# Fitting a helical minibinder to a turtle V-set domain

The starting design is a 66-residue minibinder that lays two helices against its target, an immunoglobulin V-set domain-containing protein from turtles (Testudines).

Starting design: SLEKMREQLKGFKELLAEAKRKIAENEAEGSGDALKNARLWETVKGHLQFAIAMKKAEIAEAEANQ

Target: LWRYLRVVTIVLTPPSPVVGGGISLAPQPPPENFLSCSWYRSATVTDPNSLILSYFQYPNPVQTPGPAHTGRETLGPGCALNMAGLMLSDTGNYTVLIPTATNPVRSITVALRVSGKCQPQDPR

The predicted pose of the binder on its target:
Amino acid sequence: LWRYLRVVTIVLTPPSPVVGGGISLAPQPPPENFLSCSWYRSATVTDPNSLILSYFQYPNPVQTPGPAHTGRETLGPGCALNMAGLMLSDTGNYTVLIPTATNPVRSITVALRVSGKCQPQDPR
Amino acid sequence: SLEKMREQLKGFKELLAEAKRKIAENEAEGSGDALKNARLWETVKGHLQFAIAMKKAEIAEAEANQ
């Protein structure tokens, strides 16, 4: 049955982001037939002041910034949240809310930790 | 453009009606899972109400500048 096919997770790219860099927080599998997706700077979706961005597909795609939008965030394909110019203060929980044509609404939380150093591969 | 903005507003209003319908459906079912889903649809409804308000203001500003 379709409601039991896959658990949705959020994949971080890169997995260990650093200050000054960028990151993508991407639902996997990418959502299909969704009505909208909204990202929160919170482990919950109950505080409207934590809303970063909403994306609405119908009738034409549009992004709407929320109160927590800083200008560093965009939405990419598949409801991915892209953030540029990461700061230590971006560390914390992020939640995506994805209403679909079917029930239930999806709500997935991920923790982001931004480190103060770029960590290149050390060939020792 | 004004035409695109008005189309977007119409779309938001249609989605708002869908969210209200989903809330009513889940509340009528009344199970614990259904009521949890209704609360999530309440959040979606709030997003749409905010988006509608912002789009209406955007349209009003554009009309005043014609």

Helix 2 supplies most of the interface. Its L40, W41, T43 and V44 cover a nonpolar patch formed by target L35, V45, L97, P99 and V105, while its N37 hydrogen-bonds to the backbone of target V105. Further along, binder H47 meets target S38, Y40 and L51, and binder L48 and A51 rest on target F56. From helix 1, F12 contacts target F56 and V62, E14 hydrogen-bonds to target Y58, and L15 touches target L35.

All structures and outcomes here come from computation, not experiment. Each step makes one replacement in the parent, the best design so far.

## Helix 1 and the target's 58–61 loop

Step 1, E7Q, leaves predicted binding about the same. Glutamate and glutamine both only graze target P59 and N60, so the charge seems to matter little. The parent keeps E7.

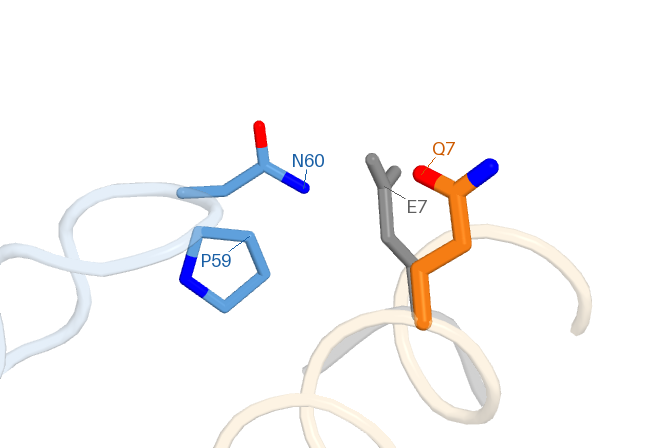
E7Q beside target P59 and N60, with the old side chain gray, the new one orange and target residues blue. Only one of the repeated predictions is pictured each time, with dashes for its possible hydrogen bonds; a bond that most other predictions lack is treated as absent in the text.

In step 2, E14D gives a comparable predicted binder and is not kept. The shorter aspartate loses the hydrogen bond to target Y58, which suggests that this bond contributes little.

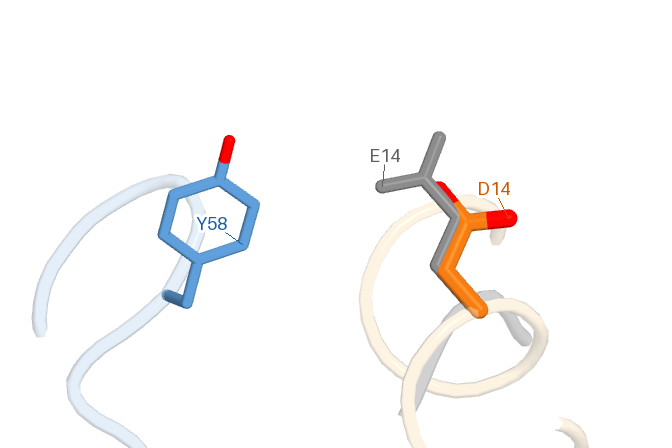
E14D with target Y58.

## Helix 2 and the strand face

Step 3 introduces H47L, and the result is a far better predicted binder. Histidine hydrogen-bonds to target S38 and Y40 and lies against Y40 and L51. Leucine retains only the contact with target L51, and binder L15 loses its packing against target L35.

The contacts alone do not explain the gain. Possibly an aliphatic side chain fits this site better than a ring, and avoids the cost of stripping water from histidine's polar atoms. H47L is carried forward.

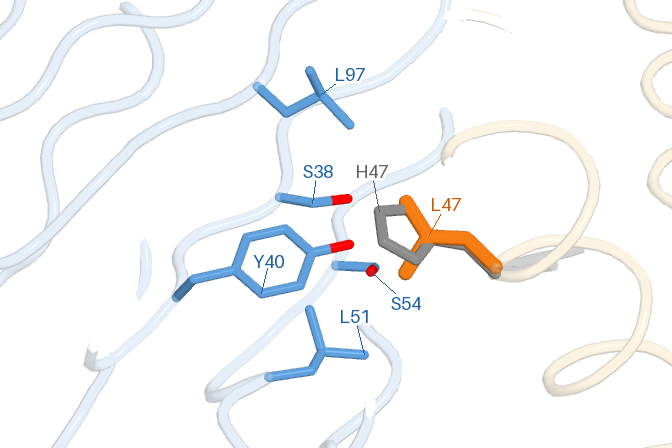
H47L among target S38, Y40, L51, S54 and L97.

V44I, in step 4, makes a far poorer predicted binder. Valine sits on target L97 and P99, and isoleucine reaches target V105 as well, as does the packing of binder N37. However, binder W41 loses target L35 and binder A51 loses target F56. One extra carbon may be enough to change how the helix seats, and V44 stays.

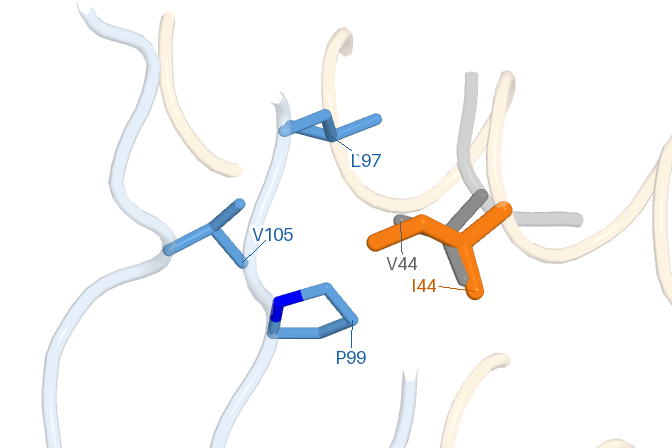
V44I against target L97, P99 and V105.

With A34F, step 5 yields neither a better nor a poorer predicted binder. Alanine has no stable partner, whereas phenylalanine reaches target W2. This contact outside the main patch apparently adds little, and the replacement is dropped.

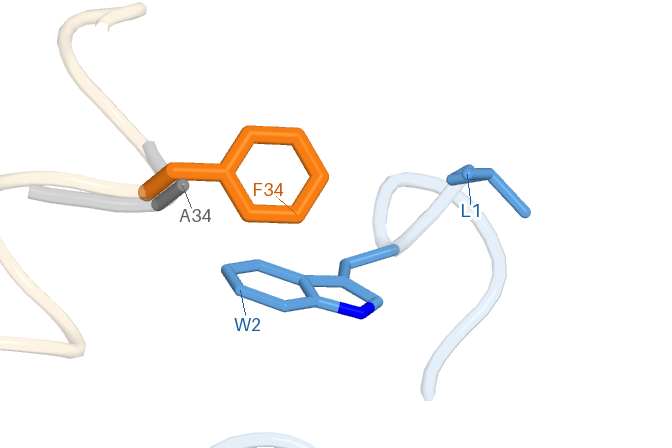
A34F near target L1 and W2.

## The loop edges and the nonpolar patch

Step 6 tries Q8M in helix 1 and produces a poorer predicted binder. Methionine keeps glutamine's contact with target V62 and adds P59 and N60, but binder F12 shifts from target V62 to P59. Disturbing that neighbor may cost more than the added packing returns. Q8 is retained.

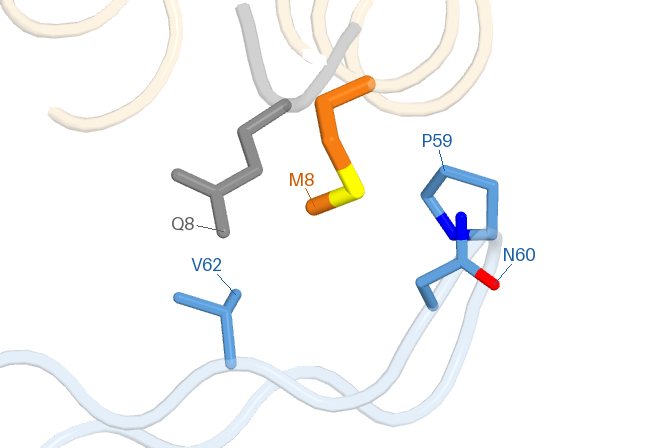
Q8M with target P59, N60 and V62.

The V44A variant of step 7 is a far poorer predicted binder and is set aside. It cannot be placed reliably on the target, so its contacts are unknown. Alanine presumably leaves unfilled the space that valine occupies over target L97 and P99.

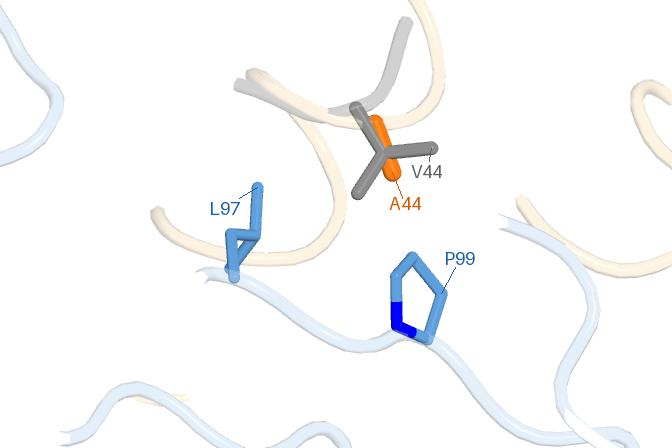
V44A with target L97 and P99.

Predicted binding hardly moves with K4T in step 8. Near the start of helix 1, lysine only brushes target N60, and threonine makes no lasting contact. There seems little to lose here, and the parent is unchanged.

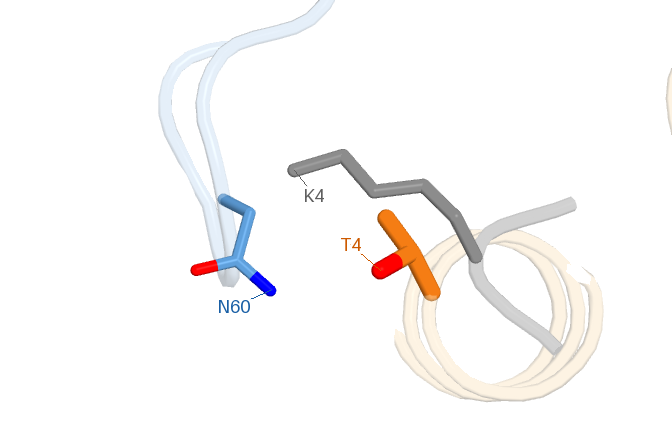
K4T near target N60.

Step 9, L15K, gives a much poorer predicted binder. In the parent, this helix 1 leucine lies only lightly against target F56 and Y58, yet with lysine no dependable binding arrangement emerges. A charge is probably hard to accommodate beside these aromatic rings. The parent keeps L15.

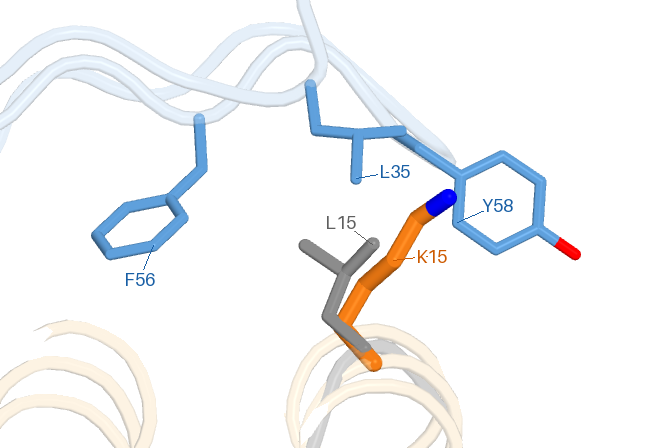
L15K with target L35, F56 and Y58.

In step 10, G11Y results in a poorer predicted binder. Glycine scarcely meets target Y58 and P59, while tyrosine presses against both. Meanwhile binder Q8 and F12 lose target V62, and binder E14 loses its hydrogen bond to target Y58. Glycine, which stays, may be what lets helix 1 approach the loop closely.

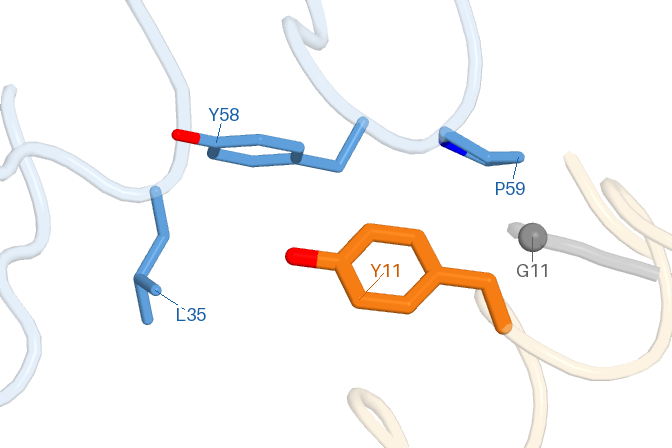
G11Y beside target L35, Y58 and P59.

A far poorer predicted binder comes from W41Y in step 11. Tryptophan spans target L35, P99 and V105 from helix 2, whereas the tyrosine variant has no trustworthy modelled position. The smaller ring with its polar hydroxyl probably cannot cover the same nonpolar surface. W41 remains.

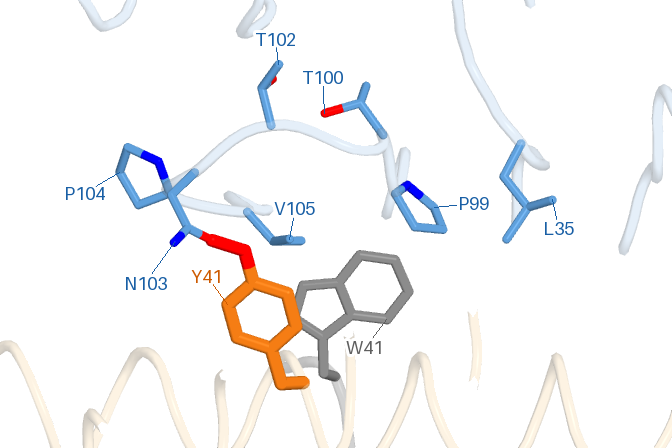
W41Y with target L35, P99, V105 and neighboring loop residues.

## Both helices around target F56, and the periphery

Step 12 makes F12L, a far better predicted binder that becomes the parent. Leucine touches target F56 and V62 just as phenylalanine does. The differences appear along helix 1, where Q8 gains a hydrogen bond to the backbone of target P61 and L15 regains target L35. The smaller side chain plausibly lets the helix settle while keeping the site hydrophobic.

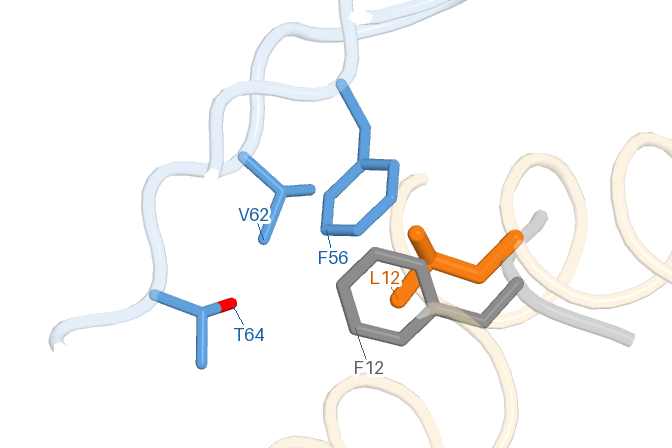
F12L against target F56, V62 and T64.

E7K, in step 13, is about as good a predicted binder as the parent and is not adopted. Either side chain merely skims target N60. Elsewhere, binder A51 gains target T64 while binder L15 loses target L35. Position 7 thus appears indifferent to negative, neutral or positive charge.

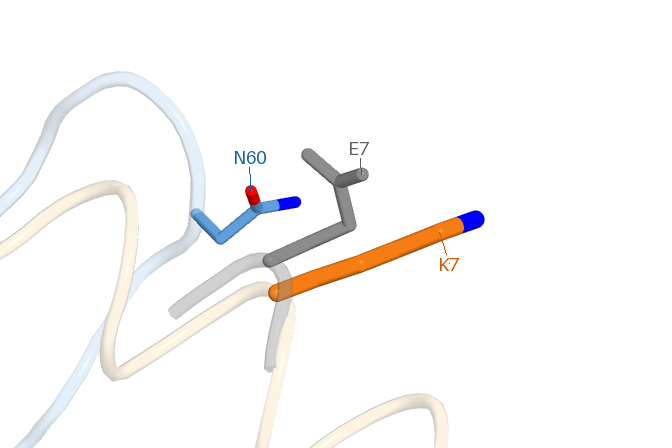
E7K near target N60.

Step 14 tests V44L, and the variant is a far poorer predicted binder. Leucine holds target P99 but gives up valine's contact with target L97. Since alanine, isoleucine and leucine are all nonpolar and all fare badly, the site seems to select for valine's particular size and shape. V44 is kept.

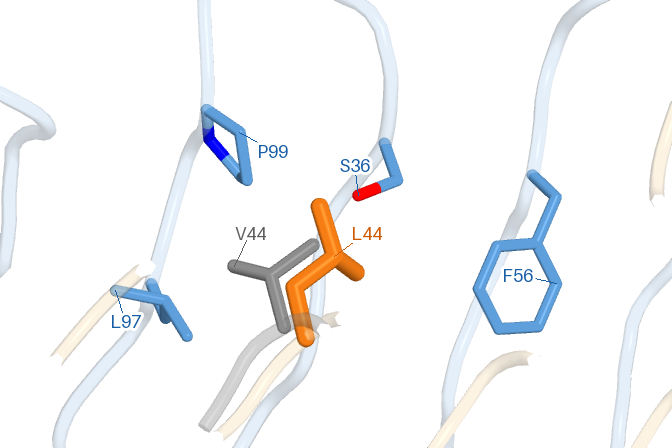
V44L among target S36, F56, L97 and P99.

In step 15, L47F creates a much poorer predicted binder. The ring trades leucine's contact with target L51 for S54 and F56. Binder A51 gains target T64, but binder W41 loses target L35, suggesting that helix 2 shifts to make room. Leucine outperforms both ring-shaped side chains at this position and stays.

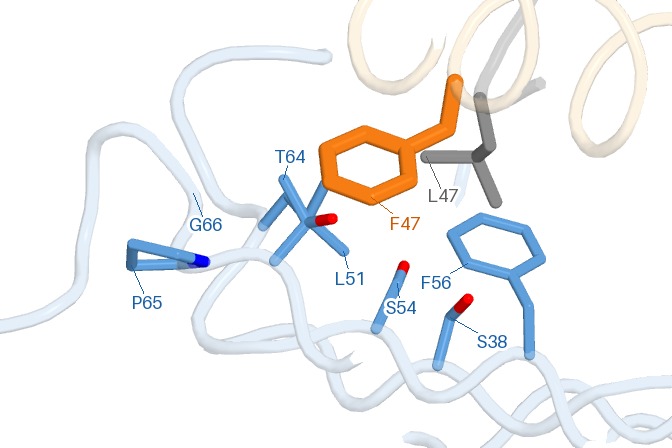
L47F with target S38, L51, S54, F56 and T64.

Step 16, A17E, gives an essentially equivalent predicted binder. Neither residue engages the target from this helix 1 position, which probably explains the tolerance. Binder A51 gains target T64 and binder L15 loses target L35, with no evident net effect. The parent keeps A17.

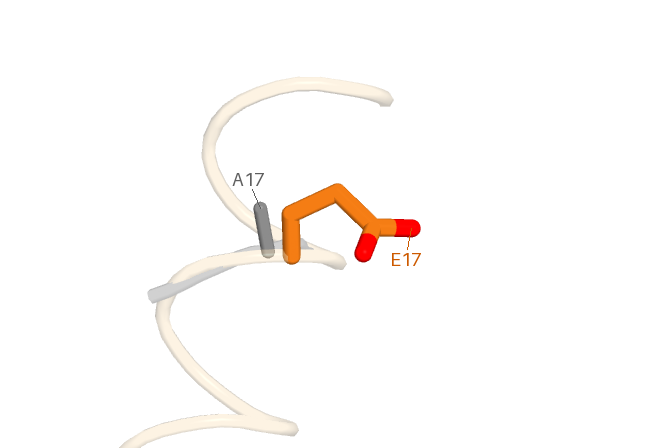
A17E, with no target residue close enough to be drawn.

L15F, in step 17, is a better predicted binder and is carried forward. Phenylalanine preserves leucine's contacts with target L35 and F56 and extends to S36 and Y58. Binder E14 also gains packing against target P59, and binder L47 against target Y40 and F56. Together with the lysine result, this suggests a site that favors nonpolar surface and has room for a ring.

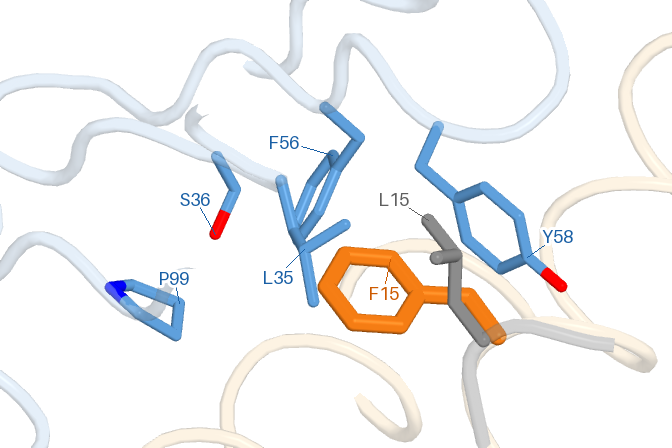
L15F among target L35, S36, F56, Y58 and P99.

## The whole interface

The best design, H47L/F12L/L15F, is a far better predicted binder than the start.

Final design: SLEKMREQLKGLKEFLAEAKRKIAENEAEGSGDALKNARLWETVKGLLQFAIAMKKAEIAEAEANQ

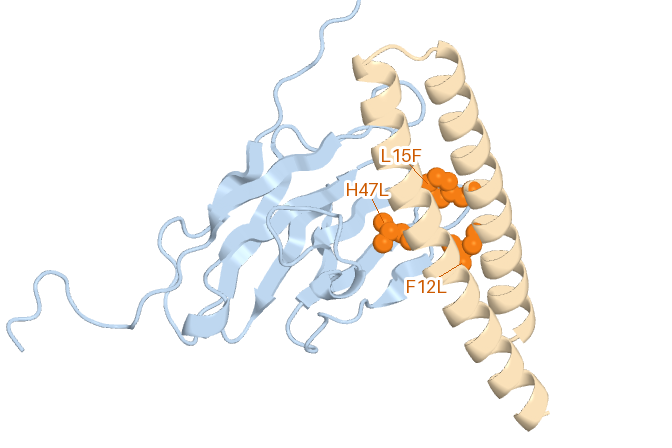
The final complex, with the target pale blue, the binder pale orange and the side chains of H47L/F12L/L15F as orange spheres.

The predictions favor a closely fitted hydrophobic surface on both helices. On helix 2, they favor tryptophan at 41 over target P99 and V105, valine at 44 on target L97 and P99, and leucine at 47 among target Y40, L51 and F56. On helix 1, they favor leucine at 12 against target F56 and V62, and phenylalanine at 15 beside target L35, F56 and Y58. Glutamine at 8 and glycine at 11 suit the approach to the target's 58–61 loop.

Binder positions 4, 7, 14, 17 and 34 tolerate the replacements tried. The predictions disfavor lysine at 15, tyrosine at 41, a larger or smaller residue at 44 and a ring at 47, along with replacements at 8 or 11 that gain contacts at their neighbors' expense.